The target is the bacterial 3-oxoacyl-[acyl-carrier-protein] reductase FabG.

Target sequence: MSDEDFDKVLSINTKGCFNCIQTVSKIMMKQRSGKIINMASIIGLIGNIGQVNYAASKGAIIAMTKAAAKELGSRNIQVNAIAPGFIQTEMTESLNDELKNQMMQAIPLKRFGHAEEVAKVTKFLASDDASYITGQTIVVDGGMVM

Starting minibinder: MSEKFKNFDEAIKALISSPGFGQLVLVDPKEDLDEEEIEKAREELAKQPNVKAFLFTKEELEKILKQ

In silico complex, binder last:
């Protein structure tokens, strides 16, 4: 991977994230309400071989979540992130059983998660039940990262 | 570009799969919303390269969350 490829990907992802936060903040600040939920990854927390760009991008999301929460909290705007672990996808379905078993052994709950399980945590963060939670990254990974 | 989803779970799958930035935005209006301003915001979000973002009004989200 060239330095140019790394710089380009990081710049686009970071600028895109900032522009999105800036765009929606204008509406939320006027009404003094709103919730932003960013999708990170456990890879942004622990990294992974061959995924430097992805890890850097997802790590930046976690940092921006914290900064935005501090800046927007006085306007009653919450900013949080979710960091999923291994989630059942078409890609994981195509893996052979031996590799799946190896991956599952690294997960305390001994299975992949489902998108619906991430969605339920997202729905909780979107609800009034989460009204005192901001600046946080909620890890949804079956206990893989602690 | 803007994508339409039948339910919240499909939006979450799309965000999980995003290699770059994934964002869910929830607008909780205290007064009448300016629909034009919301649509302009959606258009601006759609312009961001390597980003997948969904903006939901409170009314839209309440319908989805009851499923």
């Amino acid at each position: 991977m060239s330095d140019e490829d790394f710089d380009k990907v990081l710049s686009i992802n970071t600028k895109g994230c900032f522009n999105c936060i800036q765009t929606v903040s204008k509406i939320m600040m006027k009404q003094r309400s709103g919730k932003i939920i960013n999708m990170a990854s456990i890879i942004g927390l622990i990294g992974n071989i061959g995924q430097v760009n992805y890890a850097a991008s997802k790590g930046a999301i976690i940092a921006m979540t914290k900064a935005a929460a501090k800046e927007l909290g006085s306007r009653n705007i919450q900013v949080n992130a979710i960091a999923p672990g291994f989630i059942q996808t078409e890609m994981t379905e195509s893996l052979n059983d031996e590799l799946k078993n190896q991956m599952m052994q690294a997960i305390p709950l001994k299975r992949f998660g489902h998108a619906e399980e991430v969605a339920k945590v997202t729905k909780f963060l979107a609800s009034d039940d989460a009204s005192y939670i901001t600046g946080q990254t909620i890890v949804v990974d079956g206990g893989m990262v602690m | 570009m803007s994508e339409k989803f039948k339910n919240f779970d499909e939006a979450i799958k799309a965000l999980i799969s995003s290699p770059g930035f994934g964002q869910l935005v929830l607008v909780d209006p205290k007064e009448d919303l300016d629909e034009e301003e919301i649509e302009k915001a959606r258009e601006e979000l759609a312009k961001q390269p390597n980003v997948k973002a969904f903006l939901f009004t409170k009314e839209e989200l309440e319908k989805i969350l009851k499923q």

All structures and binding changes described here are computational predictions, and none has been checked by measurement.

Problem: How does the starting binder respond to F8D/L24Y?

Solution: The variant is predicted to be deleterious. Binder F8 lies against target A119, T122 and K123, and the short, charged aspartate gives up that patch. Binder Y24 keeps its backbone hydrogen bond to target I37, but its side chain shifts from I37 to M39. Lost nonpolar contact is a plausible cause. The starting design remains the parent sequence.

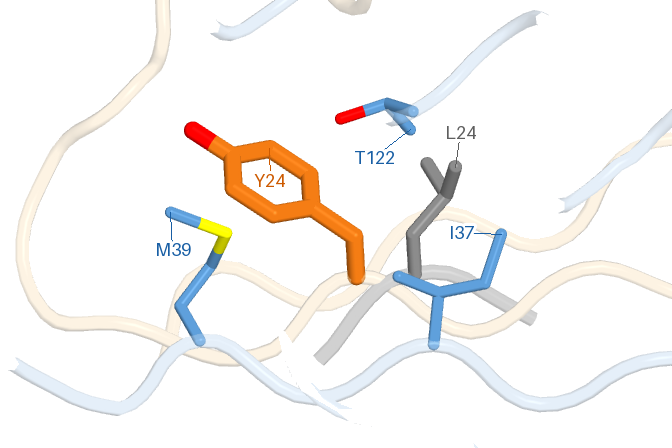
L24Y near target I37, M39 and T122, with the old side chain in gray, the new one in orange and target residues in blue. These views use one predicted model apiece and draw its polar contacts as dashes; some don't hold up in repeat predictions, and the text doesn't count them.

Problem: What does F21K/L65I do?

Solution: The pair is predicted to be neutral and is not kept. Binder F21 touches target C17, C20, N38 and I61, whereas lysine makes only a backbone hydrogen bond to target K58. Binder I65 meets target K123 as leucine does. The contacts do not explain why losing the ring costs so little.

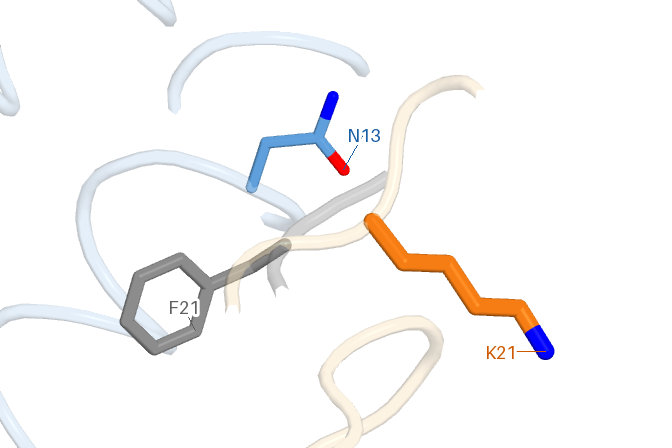
F21K near target N13, with the old binder overlaid on the new pose.

Problem: How does I16V/L26F/A53L fare?

Solution: It is predicted to be deleterious. Binder V16 trades target A115 for P84 and I87, F26 adds target I37, and L53, like alanine, only grazes target C20. Meanwhile, binder L24 loses its side-chain contact with target I37, so the new ring may be displacing a neighbor. No single mutation can be blamed.

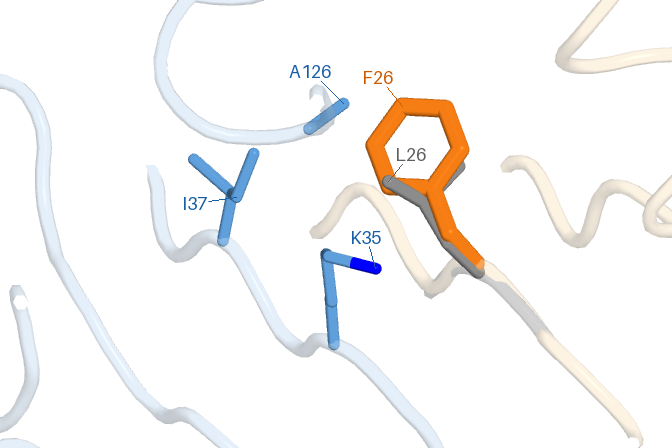
L26F with target K35, I37 and A126.

Problem: What happens with S18D/G20N?

Solution: The predicted effect is neutral, and the parent sequence stays. Both binder loop positions lose their backbone hydrogen bonds to target K58, and the new aspartate finds no lasting partner. Either those bonds matter little, or new contacts from the binder's third helix to target K123, A126 and S127 compensate.

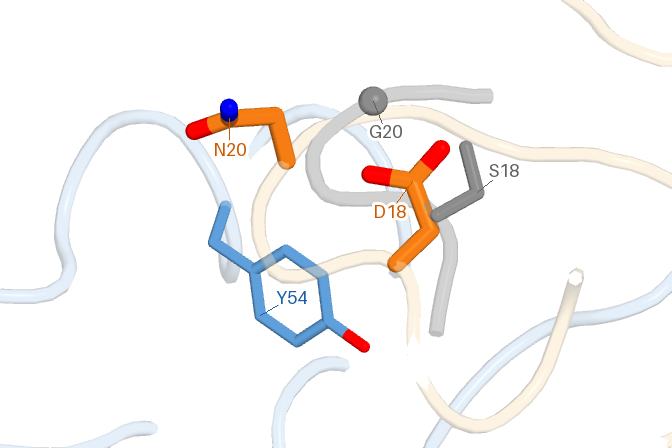
G20N and S18D near target Y54, with the old binder overlaid on the new pose.

Problem: Does K30H/P49R change anything?

Solution: This variant is predicted to be neutral and is set aside. Binder H30 settles against target S33, which lysine only brushes, while R49 loosens the contact proline makes with target I12. A small gain in one loop may offset a small loss in another.

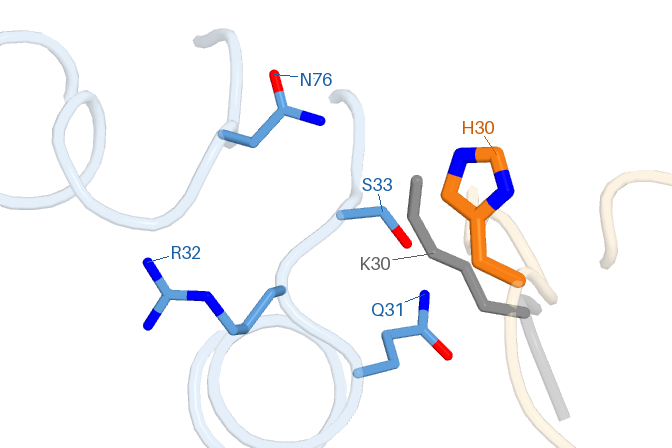
K30H with target Q31, R32, S33 and N76.

Problem: What is the effect of K13Y/L61Y?

Solution: It is predicted to be beneficial, and the variant becomes the parent sequence. Binder Y13 keeps lysine's contact with target A115, adds T89 and hydrogen bonds to the backbone of E90. Binder Y61 rests on target A126, which leucine scarcely reaches. Both rings seem to extend the interface, and either could be responsible.

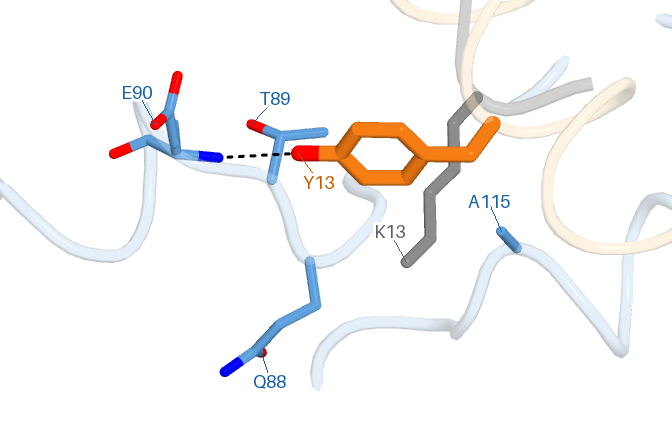
K13Y with target Q88, T89, E90 and A115.

Problem: How does the binder take I16L/Q23M/L26I?

Solution: Together these are predicted to be beneficial, and all three are carried forward. Binder L16 keeps target A115 and exchanges I87 for P84 and V118. Binder M23 gives up glutamine's hydrogen bond to target N38 but lies against both C20 and I36, a nonpolar surface that plausibly suits methionine. Binder I26 keeps its backbone bond to target K35 while losing the side-chain contact. Its branched shape generally suits strands.

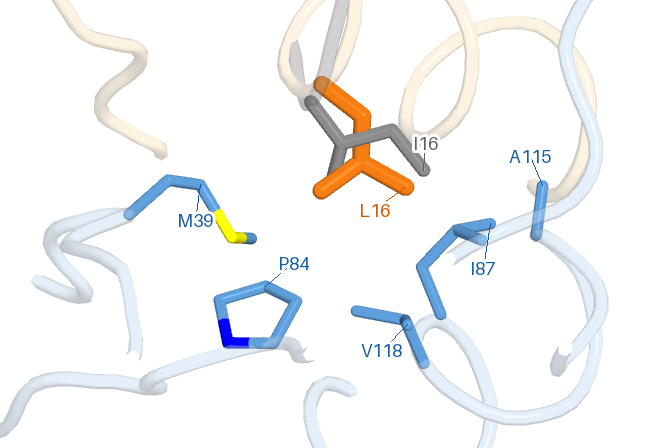
I16L with target M39, P84, I87, A115 and V118.

Problem: What follows from M23D/D32M?

Solution: The variant is predicted to be strongly deleterious. Binder D23 leaves target C20 and I36 and forms a backbone bond with M39, suggesting that the strand has slipped. Binder M32 gains contact with target I27 and Q31. A likely explanation is that aspartate, charged and poor at forming strands, cannot sit where glutamine and methionine do.

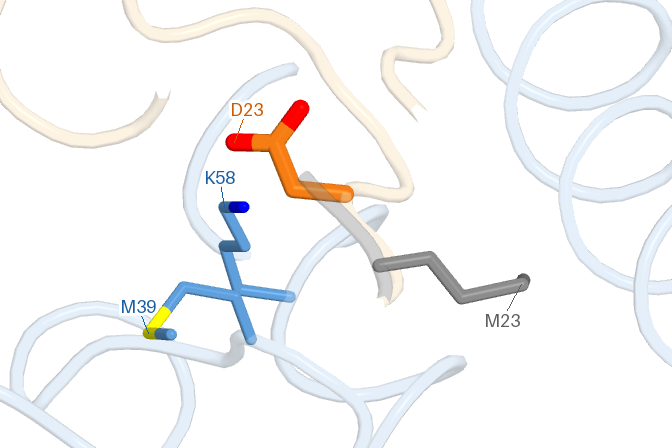
M23D with target M39 and K58, with the old binder overlaid on the new pose.

Problem: What about Y13K/D34E?

Solution: This pair is predicted to be beneficial and gives the new parent sequence. Back at binder position 13, lysine drops target T89 and E90, keeps A115 and now forms a salt bridge with E116. Binder position 34 has no persistent target contact with either acid. The salt bridge may explain the gain, and the result hints that Y61 was the useful half of K13Y/L61Y.

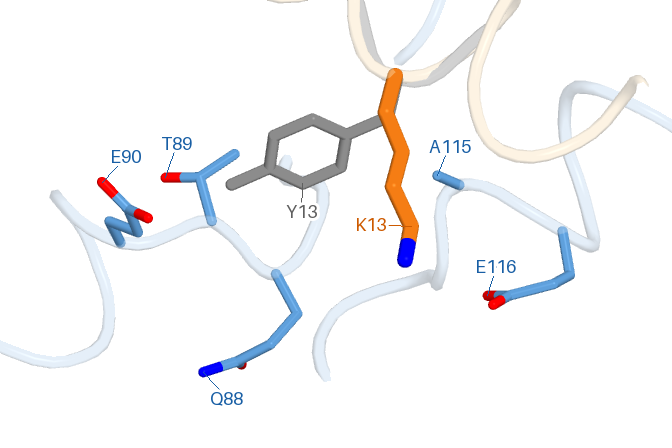
Y13K with target Q88, T89, E90, A115 and E116.

Problem: How does F21Y/I38V/Q48E compare with that parent sequence?

Solution: The prediction is deleterious. Binder Y21 hydrogen bonds to target N38 but loses G16 and C20. Binder E48 preserves glutamine's hydrogen bond to target N19, and binder position 38 stays clear of the target. The added hydroxyl or the new charge may be costly to bury, though the contacts do not settle this.

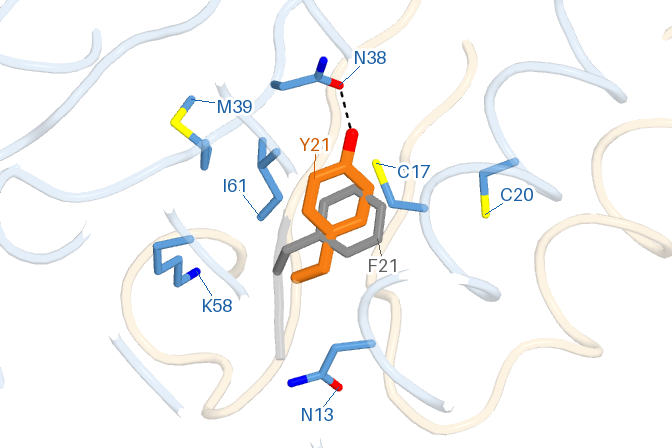
F21Y with target N13, C17, C20, N38, M39, K58 and I61.

Problem: What does D9M/A41R bring?

Solution: It is predicted to be strongly deleterious. Binder M9 removes a like-charge pairing with target E116 and adds contact with A115 and A119, yet binder K13 loses its salt bridge to E116. Binder R41 reaches target T23 as well as I27, the residue alanine touches. Despite the added contacts, a long, charged side chain may fit poorly where these helices meet.

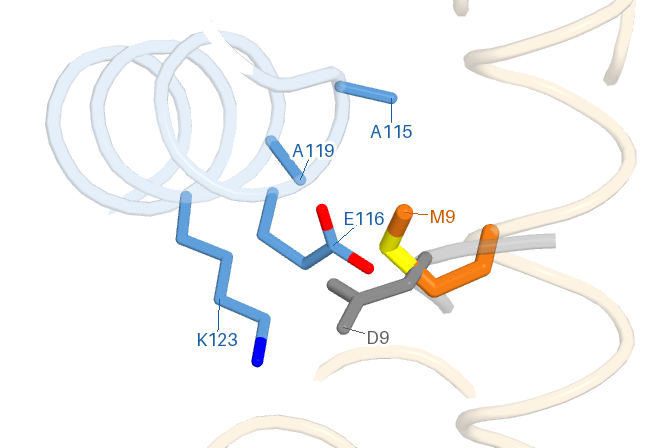
D9M with target A115, E116, A119 and K123.

Problem: How does A41P/L45R turn out?

Solution: This variant is predicted to be strongly deleterious, and its placement on the target is too uncertain to assign contacts. In the parent sequence, binder A41 meets target I27, and L45 covers target C20, T23 and V24. Proline tends to break helices, and arginine would bring charge to a largely nonpolar patch, so either could undo this contact.

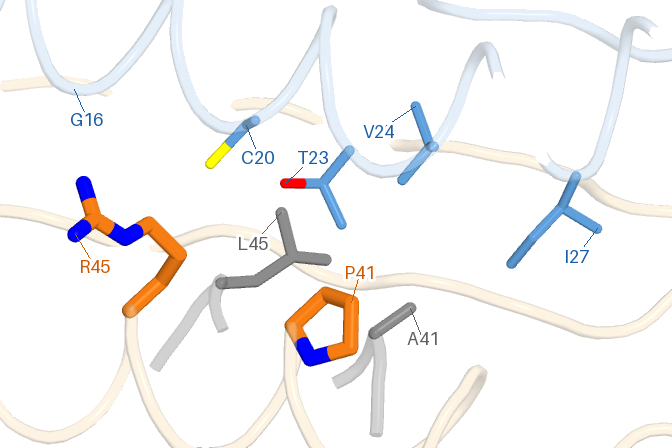
L45R and A41P with target G16, C20, T23, V24 and I27.

Problem: What comes of F21L/L55Y/Y61W?

Solution: A strongly deleterious effect is predicted. Binder L21 keeps most of phenylalanine's partners, swapping target G16 for N38. Binder Y55 presses against target V24 and I27, where leucine hardly reaches, and W61 stays on target A126. The salt bridge from binder K13 to target E116 disappears. The larger rings may crowd the fit, but the contacts do not account for so large a drop.

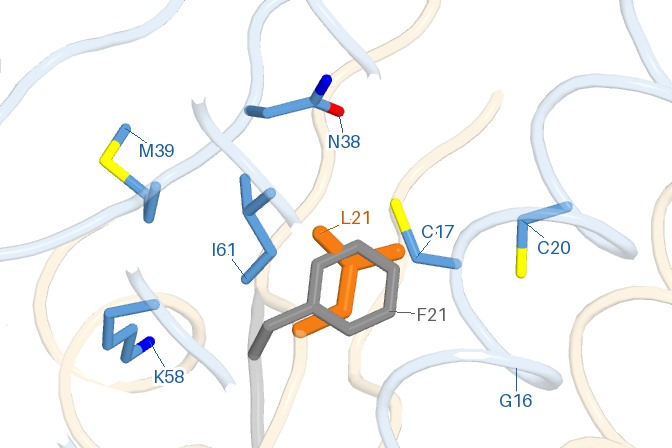
F21L with target G16, C17, C20, N38, M39, K58 and I61.

Problem: What is the result of I12V/I38V?

Solution: The pair is predicted to be neutral and is not adopted. Binder V12 retains isoleucine's contacts with target V118, A119 and T122, and V38 only skims target I27. A slightly smaller nonpolar side chain appears adequate at both positions, which also makes I38V an unlikely cause of the F21Y/I38V/Q48E result.

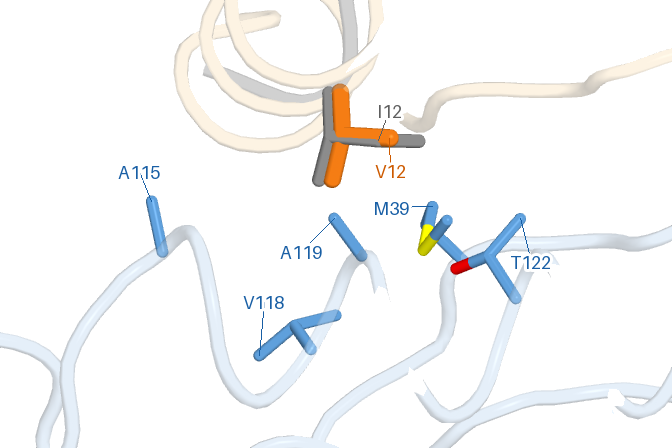
I12V with target M39, A115, V118, A119 and T122.

Problem: How does L24F/K30R/L33Y perform?

Solution: It is predicted to be deleterious. Binder F24 keeps target I37 and adds T122. However, binder R30 loses lysine's backbone hydrogen bond to target Q31, and Y33 abandons leucine's contacts with target I27 and Q31. The loosened loop may outweigh the added contact, or position 24 may not suit a ring.

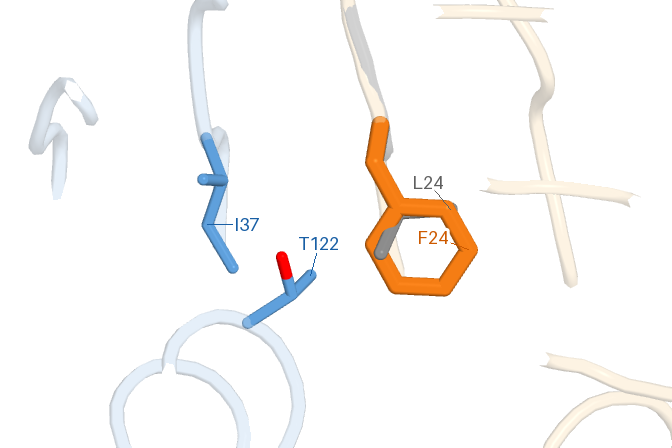
L24F with target I37 and T122.

Problem: What does F21E/L33A do?

Solution: This combination is predicted to be deleterious. Binder E21 gains a salt bridge with target K58 and a hydrogen bond to S57, but leaves G16, C17 and C20. Binder A33 no longer reaches target I27 or Q31. Since the variant with lysine at position 21 is predicted to be neutral, the missing ring alone is a doubtful explanation. Losing L33, as in the previous variant, may contribute.

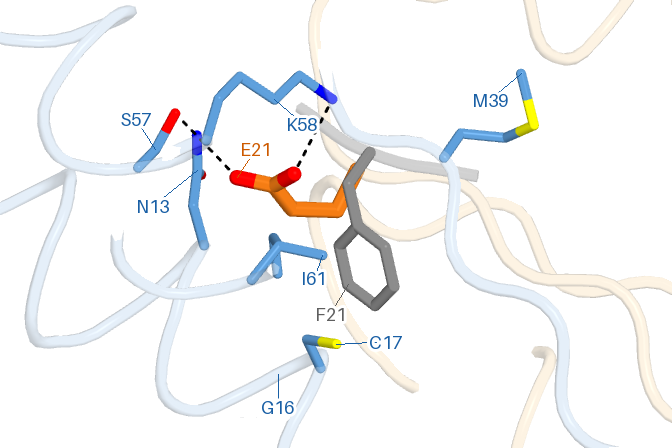
F21E with target N13, G16, C17, M39, S57, K58 and I61.

Problem: What happens with V27I/L45F/L65D?

Solution: The variant is predicted to be deleterious. Binder I27 adds target I27 to valine's contact with M28, and D65 forms a salt bridge with target K123. Binder F45 keeps target C20 and V24 but loses T23, while binder F21 and Q48 lose target G16 and C20, respectively. The ring may disturb this shared patch, though its effect is not isolated.

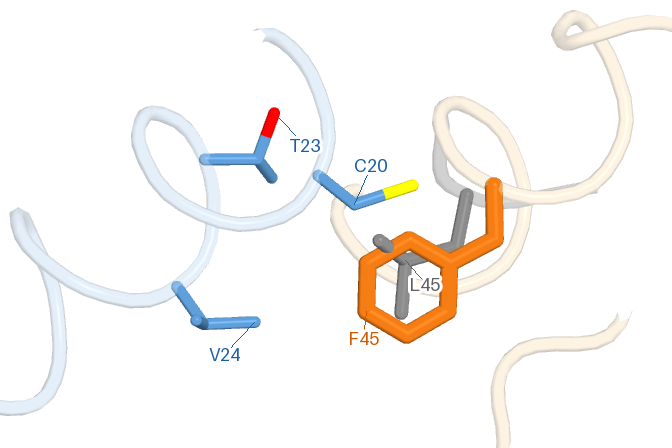
L45F with target C20, T23 and V24.

The best design is therefore the parent sequence reached with Y13K/D34E. It differs from the start by I16L/Q23M/L26I/D34E/L61Y and is predicted to bind far better, with a confidently modelled interface.

Final sequence: MSEKFKNFDEAIKALLSSPGFGMLVIVDPKEDLEEEEIEKAREELAKQPNVKAFLFTKEEYEKILKQ

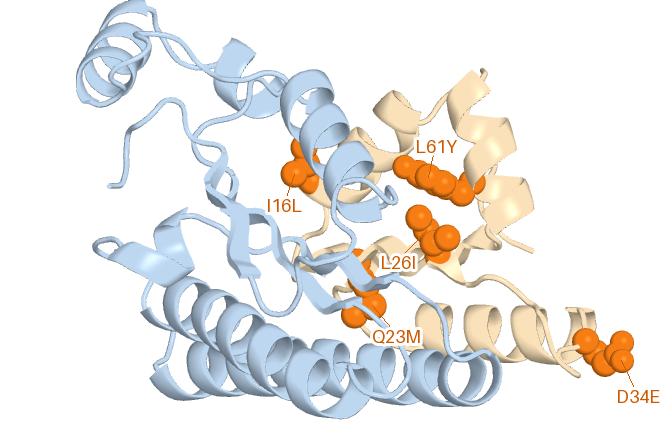
The final complex, with the target in pale blue, the binder in pale orange and side chains that differ from the start as orange spheres.

The predictions favor a binder strand that pairs with the target's own, with binder G22, L24 and I26 making backbone hydrogen bonds to target M39, I37 and K35. Its side chains are best kept nonpolar, with M23 against target C20 and I36, and V25 and V27 against target M28. No variant replacing binder F21 improves on it, although one with lysine is neutral.

Around that strand, the predictions favor nonpolar helix faces. Binder F8, isoleucine or valine at position 12, and L16 cover the target surface from A115 to K123, with binder K13 offering a positive charge to target E116. Small A41 and aliphatic L45 on the binder suit the target helix from C20 to I27. Binder L33 links the loop to target I27 and Q31, and binder Y61 reaches target A126.

Because every variant combines mutations, the warnings are tentative. The predictions argue against aspartate at binder positions 8 and 23, rings at 24, 26 and 45, arginine or proline at 41, arginine at 45, and replacing L33. An extra salt bridge or hydrogen bond is no guarantee of better predicted binding when nonpolar contact is lost alongside it.